Q: A phenylalanine on a strand of bacterial ribonuclease HII, with helices alongside, marks the site for this 70-residue minibinder.

The target sequence is: MKRRLRKRHKRPCRRRLLLHENRLNRLGYFRIAGVDEAGCGPLAGPVVAAAVILKKRHFKEEINDSKQLSPEKRLRAYREIIKNAVFGVGIVDEKIIDEINIHAATIKAMELALSNLGVLPDYILIDGRVKLKSASPTEAIVMGDSKSLSIAAASIIAKVTRDNLMINYDLAYPRYGFARHKGYATKAHKLALKNHGPSPIHRFSFQPVKDSILY

The starting binder is: ERLEIEAKLELAEDGSVIEAELKVRKPGGEPVVLNVRFFNQSVDEDGVTTARLVFTFDKKDRVLTLIFKN

Backbone model:
């Protein structure tokens, strides 16, 4: 038991999260932005994207896929990232999601996040299979938040930001459990929809929400 | 619409904001204490910090801009 704790502290992660950044540095790109979003699947609330240009290569806190970190570790990583990065956030609300669909809204959030950086990146790494229009070269990386430190940092900023907005929405709409499930389609959330109908921040174009307002 | 806001900030040595808590109320209303997150921030050449904080209050997403010098 005690030996495992000592070994864990001294063993570095074998994940090579700088592989893409190093490759791009060798090709002459240095202002590399990582882009990721949070909140595509939930029944309520906005989709949030983040764009991040890291100012350093070594971080004290673990920076990895945001879903793999405990909330406490994620918040510590968030604090270190915002101190050591240029970043921007894009937020697209549920009404726009209903107007243009979740895929287009996610792209819009990513474009807003990039515009909010305040500097022009010379290369953009994007999580998933998303294609953005940009003056800078872009490259989509499937599961990029587990393959790129820049994308992993963006995933953390997007997740922490969106989770906090949903916790705050729980204060305004306390009957749905937003502080716990962050708007995802859990059993508790679906039950709350059945019992109380949708709130104004529900995504009315999503099928479980539509089903809750029939009648 | 007018809100009353008190901000409690934790600063890094360079004057950037690393944590912010807001106490927010409508005039005459009960205050709500909110932890907030950053939309972005920067410190300019003169040491002036601009921090844009994002939060939800009274059923709306909001951005508060703080401008100060350390």

What kind of evidence is there for its variants?

A: All structures and binding effects here come from model predictions, so experiments might show something different.

Q: What does T56->V do, on the binder's fourth strand?

A: It is predicted to impair binding severely. Threonine rests against target N168 and Y169, whereas the valine variant has no reliable placement on the target. Those contacts do not explain so large an effect from a side chain of similar size.

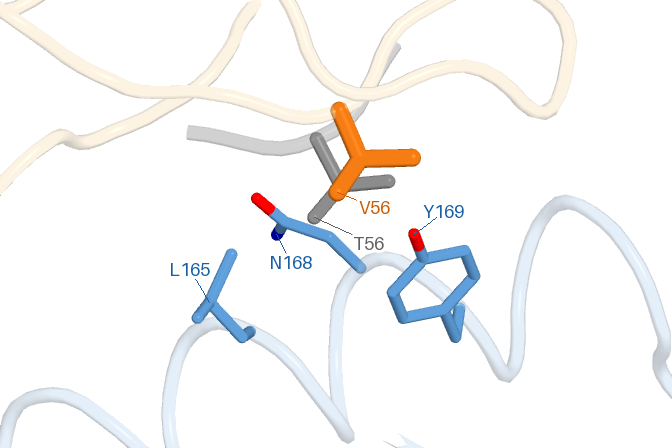
T56->V is shown near target L165, N168 and Y169, with the old side chain gray, the new one orange and target residues blue. Each close-up shows one of several predicted models, with close polar atoms joined by dashes; the description keeps to bonds found in a majority of the models.

Q: And R37->L, on the third strand?

A: Predicted affinity decreases sharply. Arginine lies across the target's helical residues Y78, V160, T161 and N164, and with leucine the binding arrangement becomes uncertain. Leucine may be too short to span that patch.

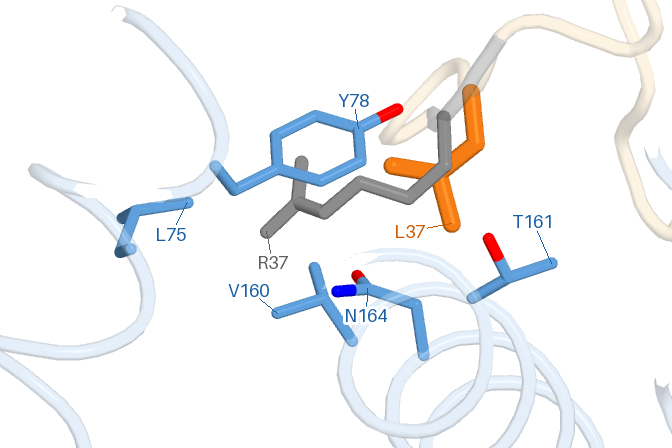
R37->L appears with target L75, Y78, V160, T161 and N164.

Q: How does F38->W + D61->E fare?

A: The pair is computed to be highly unfavorable. Binder F38 touches target Y78, I82 and F87, with a backbone hydrogen bond to Y78, while binder D61 hydrogen-bonds to target Y169. Enlarging both leaves no dependable complex, and neither mutation can be blamed alone.

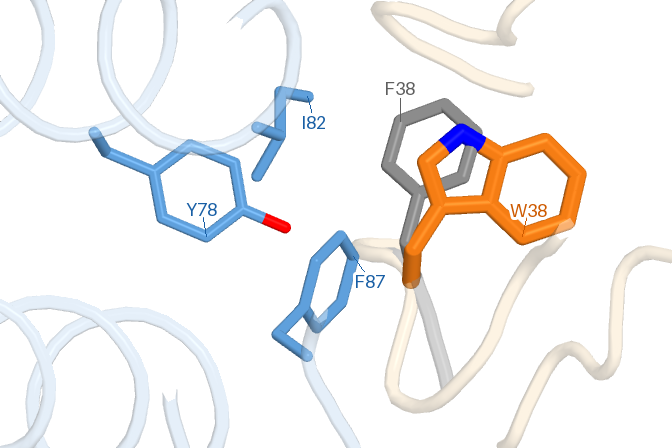
F38->W is drawn beside target Y78, I82 and F87.

Q: What about R52->G, on the fourth strand?

A: It is predicted to destabilize the complex greatly. Arginine only grazes target N116, so its contacts hardly explain why the variant finds no clear docking position. Glycine might loosen the strand itself.

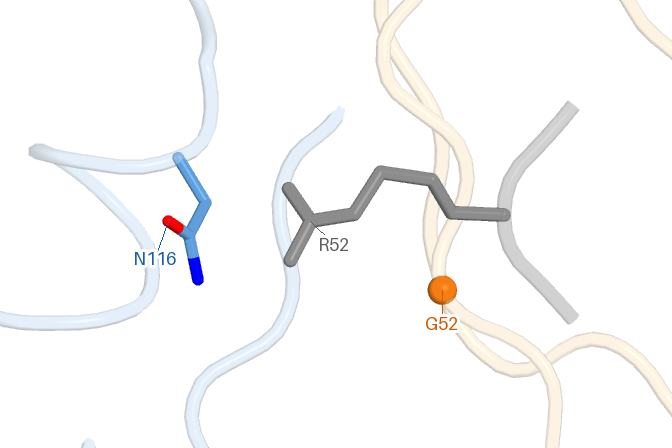
R52->G is shown next to target N116.

Q: What happens with F38->V + F39->M, neighbors on the third strand?

A: Predicted affinity increases substantially, making this the current lead. Binder V38 keeps contact with target F87 but gives up Y78 and I82. Binder M39 retains the packing and backbone-to-backbone hydrogen bond with target V89, while leaving I91 and N116.

Elsewhere, binder E10 gains a salt bridge to target R79, and target N116 gains packing from binder N40 and a hydrogen bond from binder R52. Slimmer side chains may let the sheet settle differently, though the two mutations' shares cannot be separated.

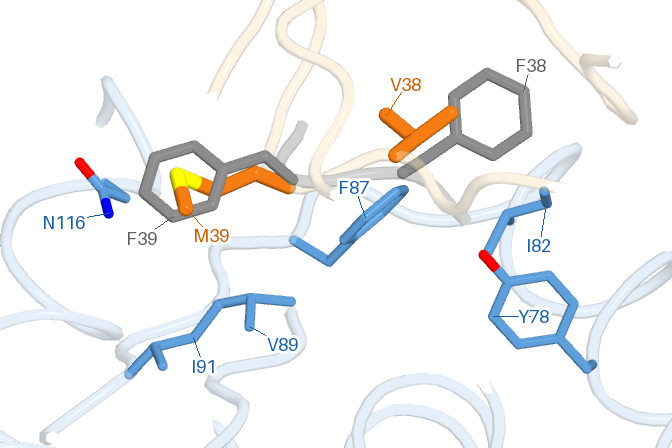
F38->V + F39->M appears among target Y78, I82, F87, V89, I91 and N116.

Q: With that pair carried forward, what does R52->Q do?

A: It is predicted to diminish binding drastically. The arginine it replaces now hydrogen-bonds to target N116, and no trustworthy arrangement emerges without it. Glutamine can also form hydrogen bonds, so arginine's reach or charge may matter.

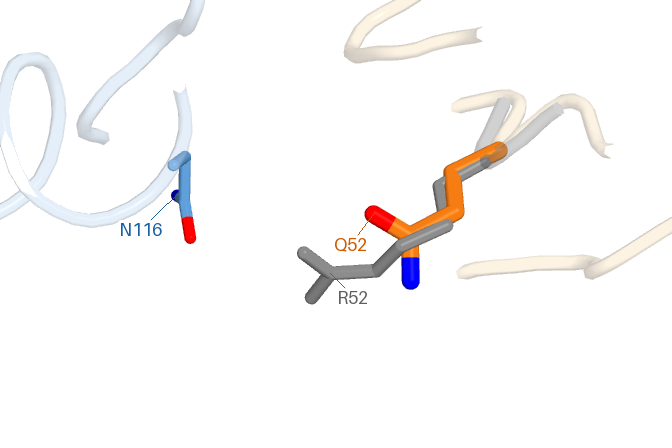
R52->Q is drawn with target N116.

Q: How about R37->F?

A: This mutation is computed to be unfavorable. The ring keeps target Y78, V160 and N164 but trades T161 for L75. Binder I18 gains target I82, while binder A12 and T56 lose target K83 and N168, respectively. Together with leucine, this suggests that the partly polar patch prefers a long, flexible side chain with a polar tip.

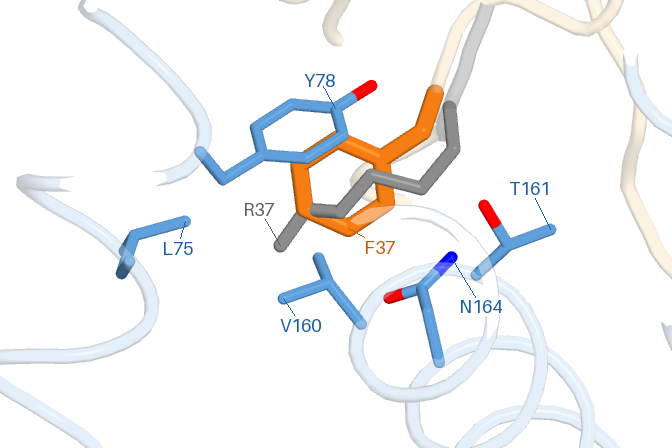
R37->F is shown against target L75, Y78, V160, T161 and N164.

Q: And the adjacent V36->A?

A: It is predicted to improve binding and joins the current lead. Either side chain only brushes target N164, and the gains lie elsewhere. New hydrogen bonds link the binder's N35 backbone to target N168, binder T56 to the target's L165 backbone, and the binder's D61 backbone to target Y169. Alanine may let the sheet sit closer to that helix.

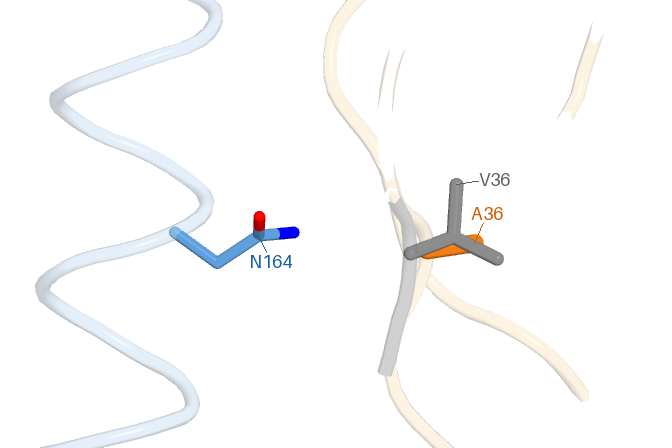
V36->A appears beside target N164.

Q: What comes of E19->A + R52->L?

A: Predicted affinity decreases steeply. Binder E19 forms a salt bridge with target R79, and binder R52 hydrogen-bonds to target N116. Neither new side chain can do the same, and the variant cannot be placed with confidence. This fits the other R52 replacements, leaving the cost of losing E19 unknown.

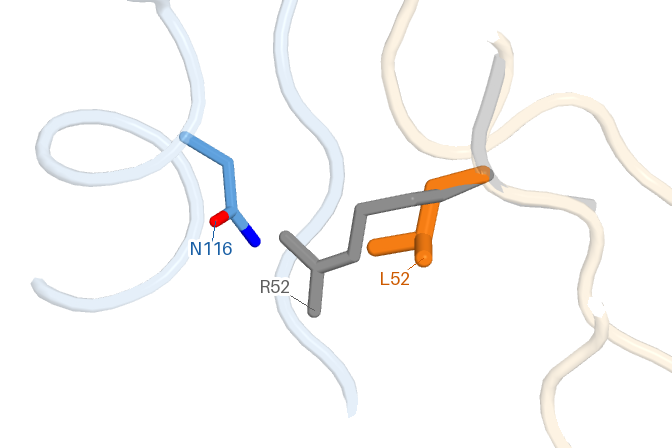
R52->L is shown near target N116, with the variant laid onto the earlier design's pose.

Q: What does D61->I do, on the fifth strand?

A: It is predicted to stabilize the complex, and the current lead takes it on. Isoleucine gives up this position's hydrogen bonds to target Y169 but still lies against it, and also reaches target P46 and L165. Binder V54 gains contact with target L165 too. These largely nonpolar surroundings plausibly suit a hydrocarbon better than a charged carboxylate.

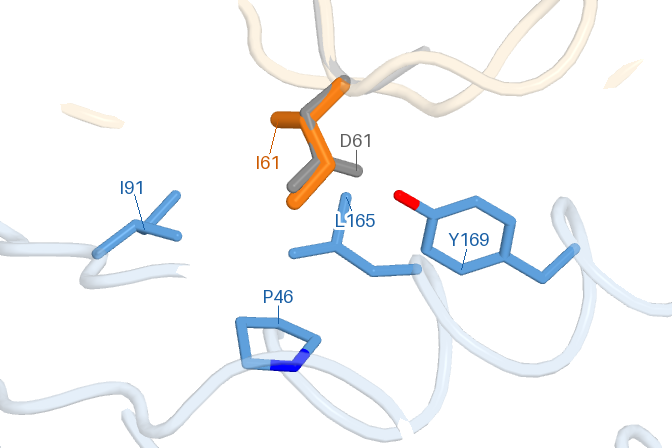
D61->I is drawn among target P46, I91, L165 and Y169.

Q: And K59->Y, in the nearby binder loop?

A: Predicted affinity is essentially unchanged, so lysine stays. Tyrosine keeps target Y173 and adds A172, while binder N40 loses its hydrogen bond to the target's N116 backbone. The gain and loss may cancel.

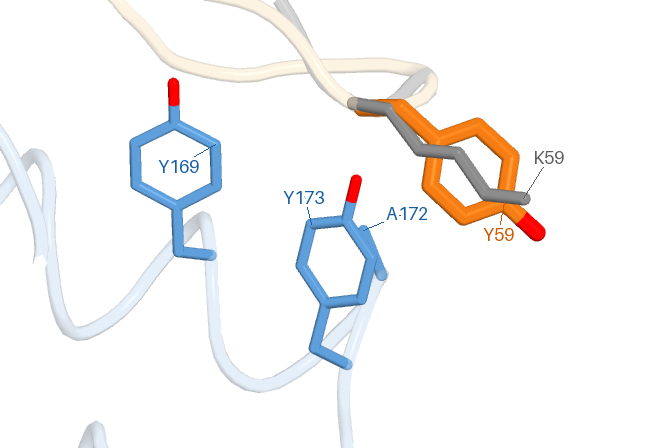
K59->Y appears with target Y169, A172 and Y173.

Q: How does V54->F + K60->I compare?

A: It is predicted to impair binding strongly. Binder F54 keeps target I91 and L165 and adds V89 and T161, and binder M39 gains target N116. Binder position 60 goes from skimming target Y169 to no lasting contact. The added contacts do not explain the decline; crowding by the ring or loss of the lysine could contribute.

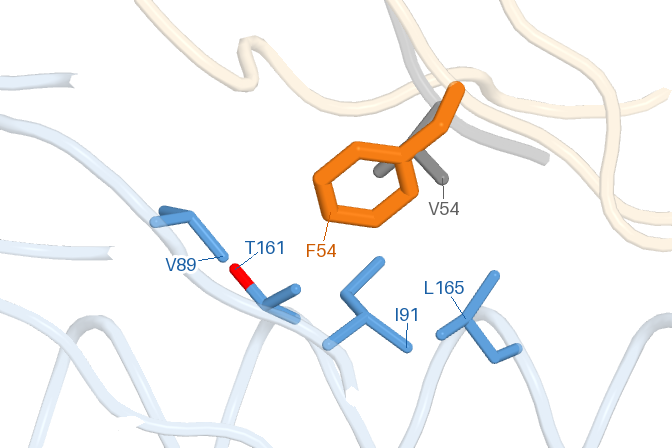
V54->F is shown amid target V89, I91, T161 and L165.

Q: What about T56->I?

A: It is computed to be about neutral and is not kept. Isoleucine replaces the hydrogen bond to the target's L165 backbone with packing on that residue, preserving the contacts with target N168 and Y169. Binder I61, however, loses target P46, L165 and Y169, so the two isoleucines may compete for space.

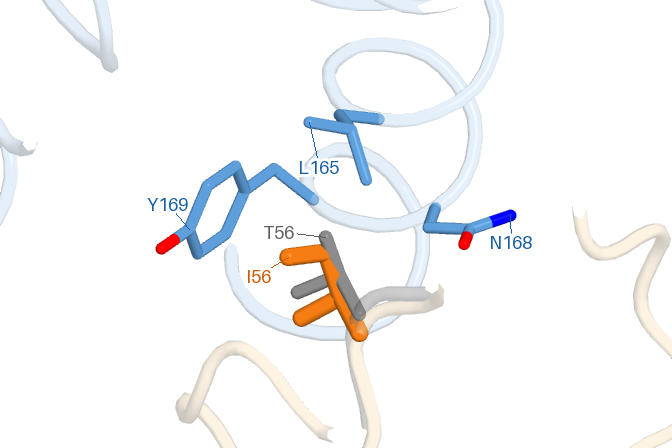
T56->I is drawn beside target L165, N168 and Y169.

Q: What is the effect of L34->K, on the third strand?

A: It is predicted to destabilize the complex markedly. Leucine leans on target N168, whereas lysine makes only glancing contact with N168 and L171. Target L165 also loses its hydrogen bond from binder T56 and its packing with binder I61. Leucine may help seat this part of the sheet on the helix.

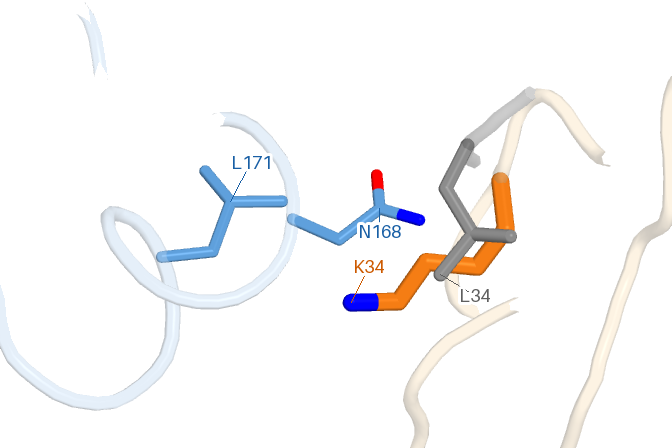
L34->K appears near target N168 and L171.

Q: And T56->F + K59->M?

A: Predicted binding stays about level, and the current lead stands. Binder F56 loses the hydrogen bond to target L165, keeps N168 and Y169, and extends to A172, Y173 and I201. Binder M59 scarcely meets target Y173. Binder V54 and I61 both lose target L165, and I61 also loses target Y169, so packing seems to be redistributed with no net benefit.

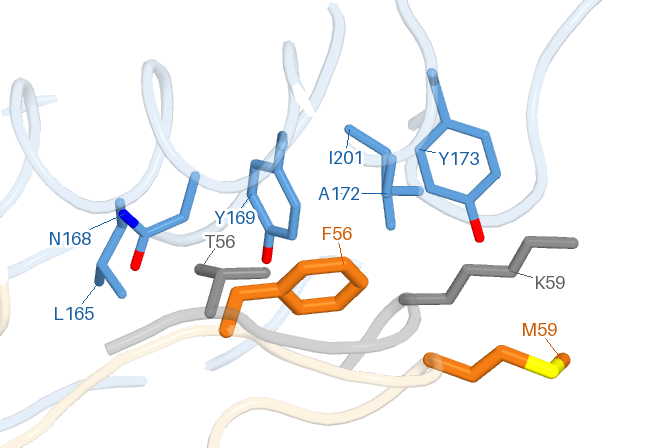
T56->F + K59->M is shown with target L165, N168, Y169, A172, Y173 and I201.

Q: Which design ranks highest overall?

A: The one carrying V36->A + F38->V + F39->M + D61->I. Its interface is modelled with confidence, and its predicted binding is far better than the starting binder's.

Its sequence is: ERLEIEAKLELAEDGSVIEAELKVRKPGGEPVVLNARVMNQSVDEDGVTTARLVFTFDKKIRVLTLIFKN

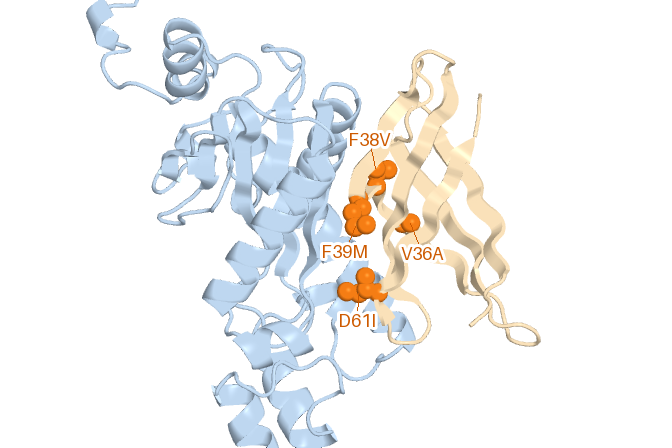
The whole final complex is shown with the target pale blue, the binder pale orange and side chains that differ from the start as orange spheres.

Q: What does this target want from a binder?

A: The predictions favor a sheet whose third strand pairs, through its backbone at position 39, with target V89. Valine and methionine at binder 38 and 39 are jointly preferred to phenylalanines, and alanine is preferred to valine at 36. Nonpolar binder V54 and I61 cover the patch formed by target P46, I91, L165 and Y169, with binder L34 against target N168.

Around that packing, the predictions favor binder R37 across target Y78, V160, T161 and N164, and binder R52 beside target N116. Binder E10 and E19 pair with target R79, though their individual worth is untested.

The binder changes to avoid are replacing either of those arginines, putting lysine at 34, and combining F38->W + D61->E or V54->F + K60->I. Bulkier residues at 56 or 59 bring no predicted gain, and valine at 56 is strongly disfavored in the starting design, so threonine and lysine remain reasonable choices there.